The target is the biotin carboxyl carrier protein of acetyl-CoA carboxylase.

Target sequence: MAATQVDEEQHQETYFTIVSPMVGTFYRSPAPNEPYFIELHDNVTTNQSVCIVEAMKLMNEIEAEVSGEVVEILVENGAIIDCGQALMKIKPAN

Starting binder: MSEEEISESFEEEIERLMEWFKENGNAEEFMERLEEFVDKYEELLSEEEFDEVAEHIQKLWNEFFKEILKERAAR

Computed backbone of the complex, before any changes:
Amino acid sequence: MAATQVDEEQHQETYFTIVSPMVGTFYRSPAPNEPYFIELHDNVTTNQSVCIVEAMKLMNEIEAEVSGEVVEILVENGAIIDCGQALMKIKPAN
Amino acid sequence: MSEEEISESFEEEIERLMEWFKENGNAEEFMERLEEFVDKYEELLSEEEFDEVAEHIQKLWNEFFKEILKERAAR
């Protein structure tokens, strides 16, 4: 069935990568003792906060640009990240 | 130095740091130098004035990093 083969290809081709808009420190929660915004395999919605990039003591919440499942988290909490660095991958619900 | 002159100095230091980053691209060193400037200017400015300058600087570097992303994508 052609539909079955398309599903396999779309699975690998449909990931959306969330990247950092700036240099900063990556945080998975809004504060040290707060729960993480999201966990691996959570479903997120568009404009849902997924992490923070902090610089100059200013917290920049990063939002999901698509709805879907978090399939990878590429960076450890507290790591210094570069501009354009991949932070996590979303498998879109569409 | 007046608070206005101090705020201008802070902005100038950050602008130089951003130009350095454009040439060198080292995020860890950028954050080290940024924190040194933040520590210095937090002592020299009131909390209110520091917050105002920091928000202004963030607007400048949002545009700066947008340009960096565009340039890196084109390479």

All structures, and the effects of every replacement, are inferred from computational predictions rather than measured.

Q: The starting binder is the first template. Its I57 touches target M56, and its I68 touches target C83. What's the verdict on I57Y with I68M?

A: Unfavourable, with much weaker predicted binding, so the template stays. Y57 still meets target M56, but neither M68 nor the neighbouring L69 holds on to target C83. Lost packing there may be responsible, though the bulkier tyrosine could also contribute.

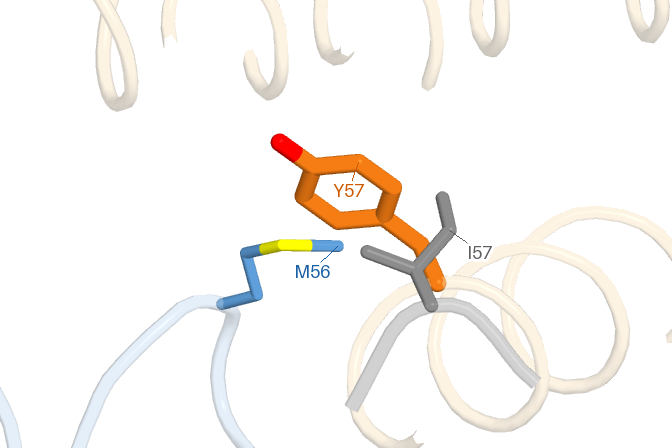
I57Y beside target M56, with the old side chain gray, the new one orange and the target blue. Throughout, dashed lines are the polar contacts of just the one model drawn; only those that persist from model to model count as bonds in the text.

Q: Binder F21 rests against target V23, and binder E42 forms a salt bridge with target K57. How is the thermodynamic favourability of binding affected by F21T with E42D?

A: It is predicted to fall sharply, and neither replacement is kept. The variant cannot be placed reliably on the target, so its contacts are unknown. Both side chains shrink and may no longer reach their partners.

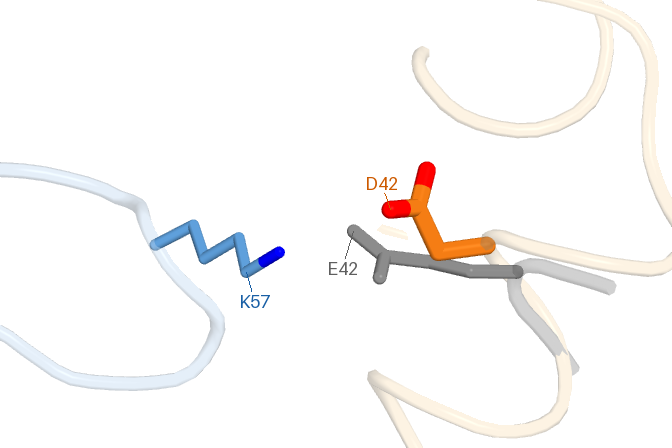
E42D near target K57, with the variant laid onto the template's pose.

Q: Binder F21 and I57 touch target V23 and M56, respectively. Could F21E with I57F cost the binder some of its grip?

A: Yes, the modelled grip loosens greatly, and the template stands. E21 brings a negative charge close to target D82, and F57 has no consistent contact, although binder A54 now meets target L58. Charge repulsion and lost hydrophobic packing are both plausible causes.

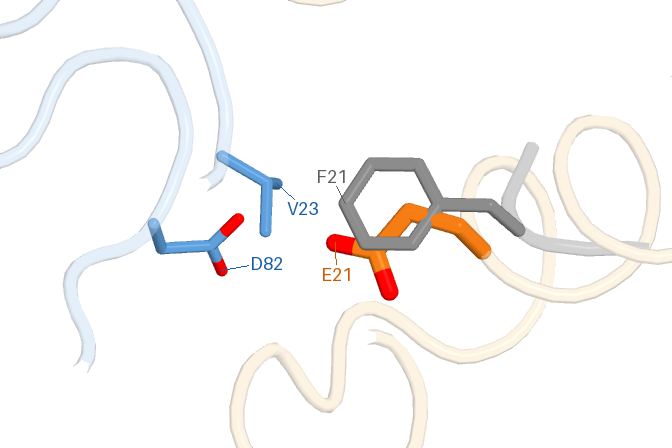
F21E with target V23 and D82.

Q: Binder L69, in the third helix, touches target C83. What's the verdict on L69I?

A: Favourable: predicted binding improves, and this variant becomes the template. I69 reaches target P21 and G84 as well as C83, and binder F21 also gains contact with target C83. Isoleucine is the same size as leucine but branches nearer the backbone, so the gain probably comes from a better match of shape.

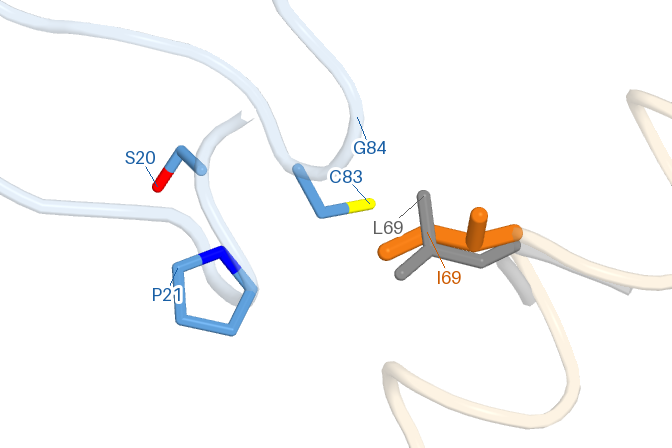
L69I with target S20, P21, C83 and G84.

Q: Binder F10 only grazes target M56, while binder V38 lies against target M56 and K57. How is the favourability of binding affected by F10W with V38M?

A: It drops steeply in the prediction, so both are discarded. W10 makes no lasting contact, and M38 keeps target M56 but loses K57. Larger side chains may fit poorly around this target loop, though the two effects cannot be separated.

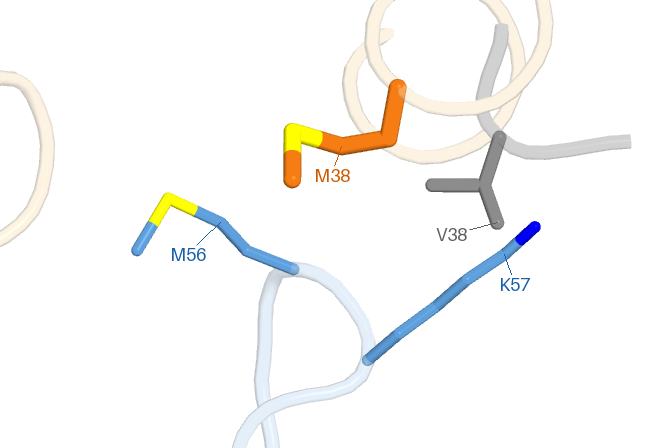
V38M with target M56 and K57.

Q: Binder M31, in the second helix, covers target V23, G24 and I80, and binder I69 meets target P21, C83 and G84. Could M31H with I69N cost some grip?

A: Yes, the predicted grip is far looser, and the template is unchanged. H31 hydrogen-bonds to target T25 but keeps only I80 of its former partners, while N69 touches only target C83. The new bond apparently cannot make up for the nonpolar contact lost at the two sites.

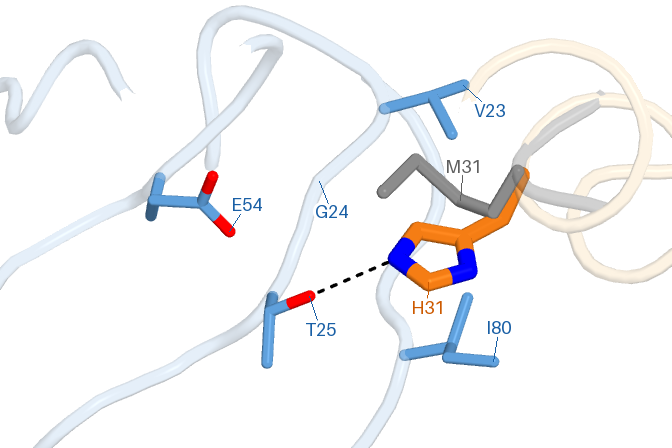
M31H with target V23, G24, T25, E54 and I80.

Q: Binder F10 skims target M56, binder F30 touches target V23, and binder I69 meets target P21, C83 and G84. What's the verdict on F10M, F30L and I69W together?

A: Unfavourable, with far weaker computed binding, so none is kept. M10 has no stable contact, and L30 still touches target V23. W69 loses target P21, while binder F21 and I68 both lose target C83. The large indole may crowd its neighbours, but the other replacements could share the blame.

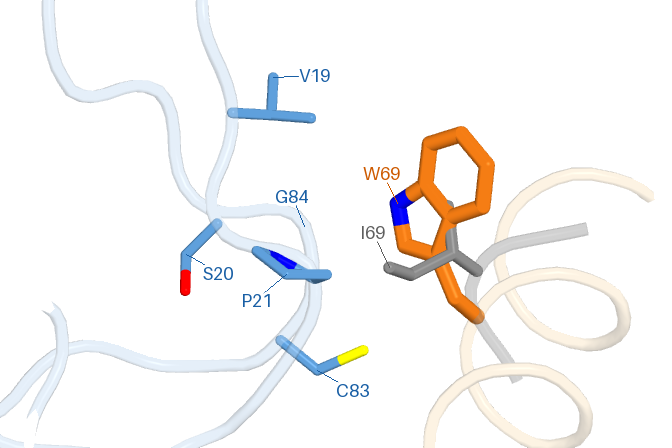
I69W with target V19, S20, P21, C83 and G84.

Q: Binder F21 touches target V23 and C83, and binder M31 touches target V23, G24 and I80. How is the thermodynamic favourability of binding affected by F21Y with M31L?

A: It is predicted to go down, and the template stays. L31 keeps the same partners, while Y21 holds target V23, loses C83 and hydrogen-bonds to D82. The contacts do not clearly explain the decline. One possibility is that the new bond fails to repay the cost of stripping water from the hydroxyl.

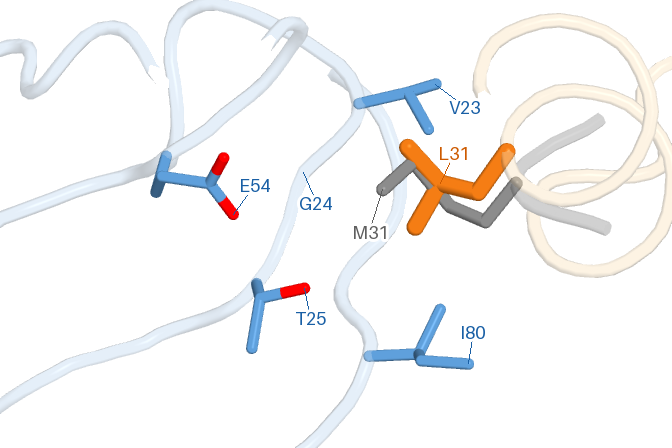
M31L with target V23, G24, T25, E54 and I80.

Q: Binder E42 now only brushes target K57. Binder W61 lies against target M22, A55 and M56, and binder F65 against target M22, V23 and C83. Could E42F, W61F and F65D cost some grip?

A: Yes, the grip is expected to loosen greatly, and all are dropped. F42 finds no steady partner, while F61 keeps the old contacts and adds target V23. D65 trades packing against target V23 for a hydrogen bond to its backbone, and binder F21 and A27 lose that residue too. Placing a charge in a hydrophobic patch is a likely cause, though it is not tested alone.

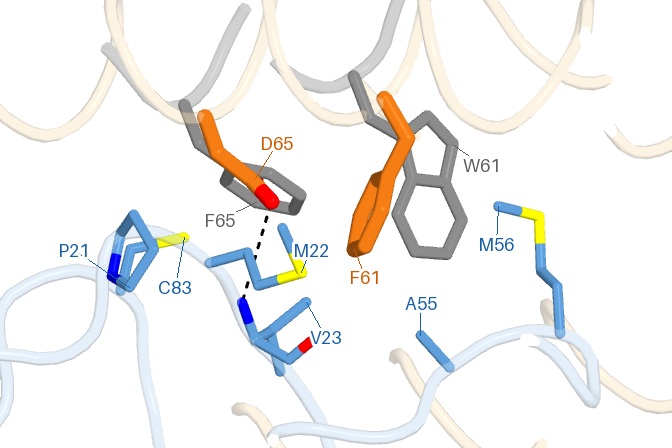
F65D and W61F with target P21, M22, V23, A55, M56 and C83.

Q: Binder F21 touches target V23 and C83, binder E42 grazes target K57, and binder I69 meets target P21, C83 and G84. What's the verdict on F21W, E42S and I69P?

A: Unfavourable: modelled binding is much weaker, and the template remains. W21 adds a hydrogen bond to target D82, and binder A73 reaches target C83, but S42 and P69 make no steady contact. Binder A27 loses target V23, and binder R72 loses both its salt bridge to target D82 and its hydrogen bond to the backbone of target C83. Proline may distort the end of the third helix, which would account for the changes at R72.

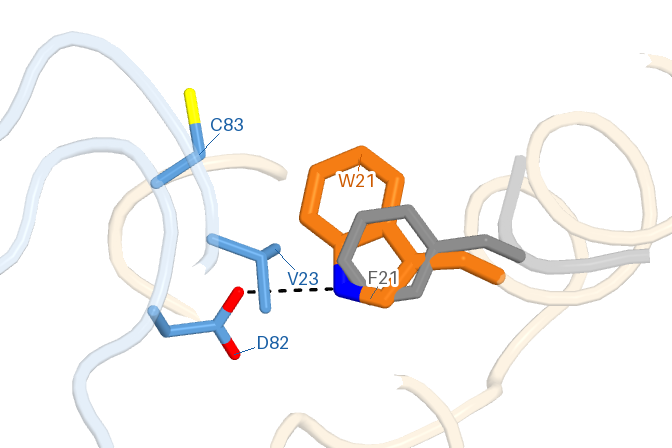
F21W with target V23, D82 and C83.

Q: Binder I68 touches target C83. How is the favourability of binding affected by I68V?

A: It is essentially unaffected in the prediction, and the template keeps I68. Valine still reaches target C83, suggesting that isoleucine's extra carbon adds little here.

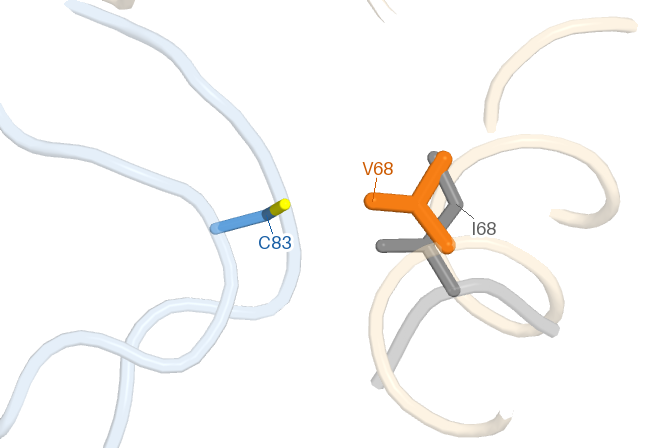
I68V beside target C83.

Q: Binder F65, in the third helix, sits against target M22, V23 and C83. Could F65N cost the binder some of its grip?

A: Yes, the computed grip is far looser, so F65 stays. N65 keeps target M22 and C83 but loses V23. Although binder W61 picks up target V23, binder A27 loses it, and binder F21 loses target C83. This single replacement suggests that the phenyl ring supports a whole hydrophobic cluster, in keeping with the variant containing F65D.

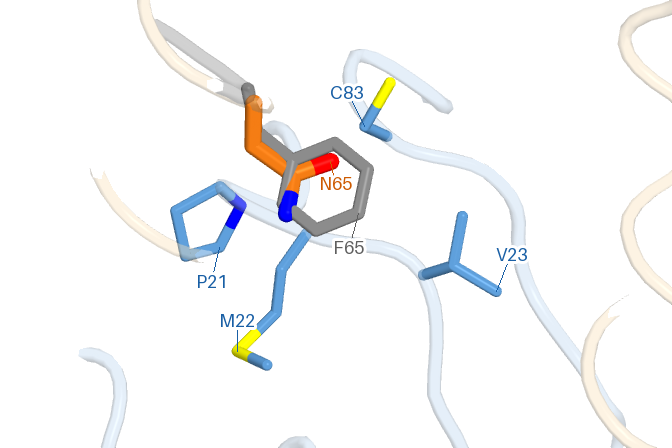
F65N with target P21, M22, V23 and C83.

Q: Binder F10 and F50 each lightly brush target M56, and binder A27 touches target V23 and D82. What's the verdict on F10Y, A27I and F50N?

A: Unfavourable, with much weaker predicted binding, so none carries forward. Y10 and N50 have no consistent contact. I27 leaves target V23 and lies against I80, I81 and D82, while binder F21 loses target C83 and binder I69 loses target P21. Added bulk at position 27 may shift the binder, or the other replacements may disturb its own fold.

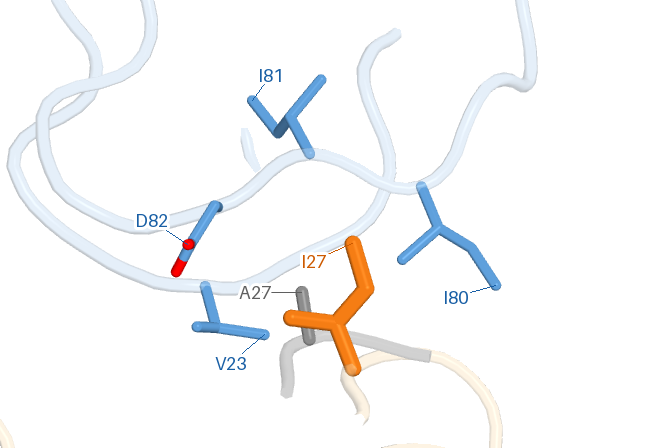
A27I with target V23, I80, I81 and D82.

Q: Binder Q58 rests against target L58 and hydrogen-bonds to target N60. How is the thermodynamic favourability of binding affected by Q58E?

A: It is predicted to stay about the same, and the template retains Q58. The similarly shaped glutamate keeps the contact with target L58 but loses the hydrogen bond, which therefore seems to contribute little.

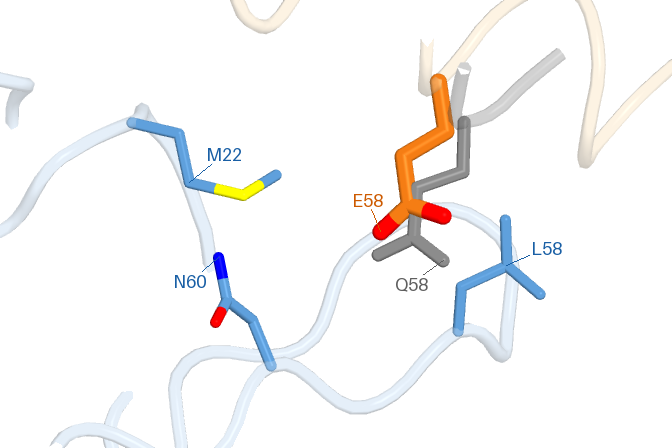
Binder Q58E with target M22, L58 and N60.

Q: In the third helix, binder E55 scarcely reaches target L58, and binder E63 has no regular partner on the target. Could E55K with E63A cost some grip?

A: No, the predicted grip tightens, and both join the template. K55 lies against target L58, perhaps using the nonpolar stretch of its side chain, while A63 still has no partner. Making the binder less negative may also suit this acidic target, so neither replacement can take sole credit.

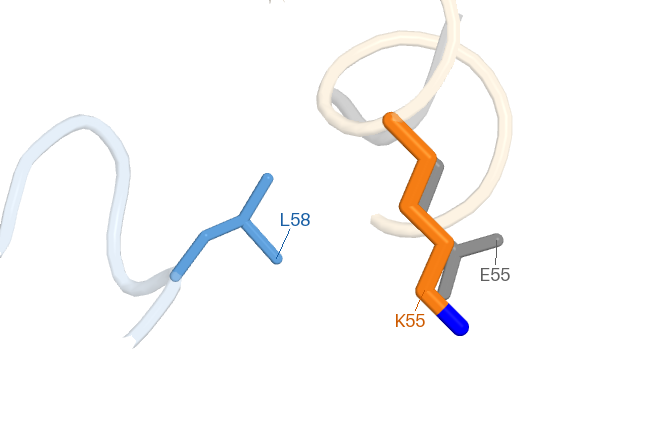
Binder E55K beside target L58.

Q: Binder V38 touches target M56 and K57, binder W61 touches target M22, A55 and M56, and binder N62 makes no steady contact. What's the verdict on V38T, W61N and N62L?

A: Favourable: modelled binding improves, and all three are kept. T38, similar in shape to valine, retains its partners. N61 only grazes target M56, but L62 now lies against target P21 and M22. Binder A27 loses target V23, and binder I68 loses target C83. The new leucine packing may outweigh the loss of the tryptophan, although no variant isolates it.

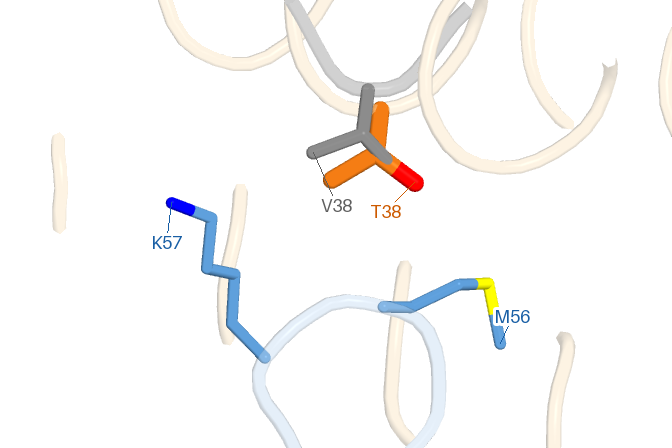
V38T with target M56 and K57.

The best design carries V38T, E55K, W61N, N62L, E63A and I69 from L69I. It is predicted to bind far better than the starting binder, with a confidently modelled interface.

Final binder: MSEEEISESFEEEIERLMEWFKENGNAEEFMERLEEFTDKYEELLSEEEFDEVAKHIQKLNLAFFKEIIKERAAR

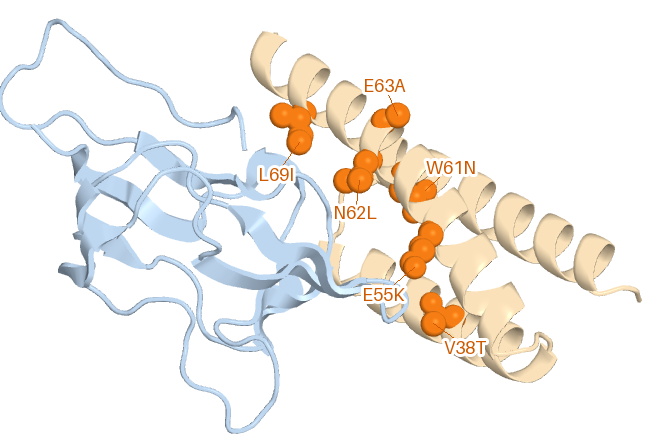
The final complex, with the target pale blue, the binder pale orange and side chains that differ from the start as orange spheres.

For this target, the predictions favour well-fitted hydrophobic cover over its P21, M22, V23, I80 and C83. The clearest evidence is for phenylalanine over asparagine at binder position 65 and isoleucine over leucine at 69. Binder F21, F30, M31 and L62 complete the cover, alongside a small A27, though these are tested only in combination. At the edge, binder R72 pairs its positive charge with target D82.

A second patch, target M56, K57 and L58, is met by binder L34, T38, A54, K55, I57 and Q58. Aliphatic surface appears to serve here, even from polar side chains, and neither a tryptophan at binder position 61 nor the hydrogen bond to target N60 seems essential.

The predictions argue against small polar residues at binder position 65. Less certainly, they argue against a negative charge near target D82, proline at binder position 69, extra bulk at binder positions 27, 38, 57 and 69, and hydrogen bonds gained at the expense of hydrophobic packing.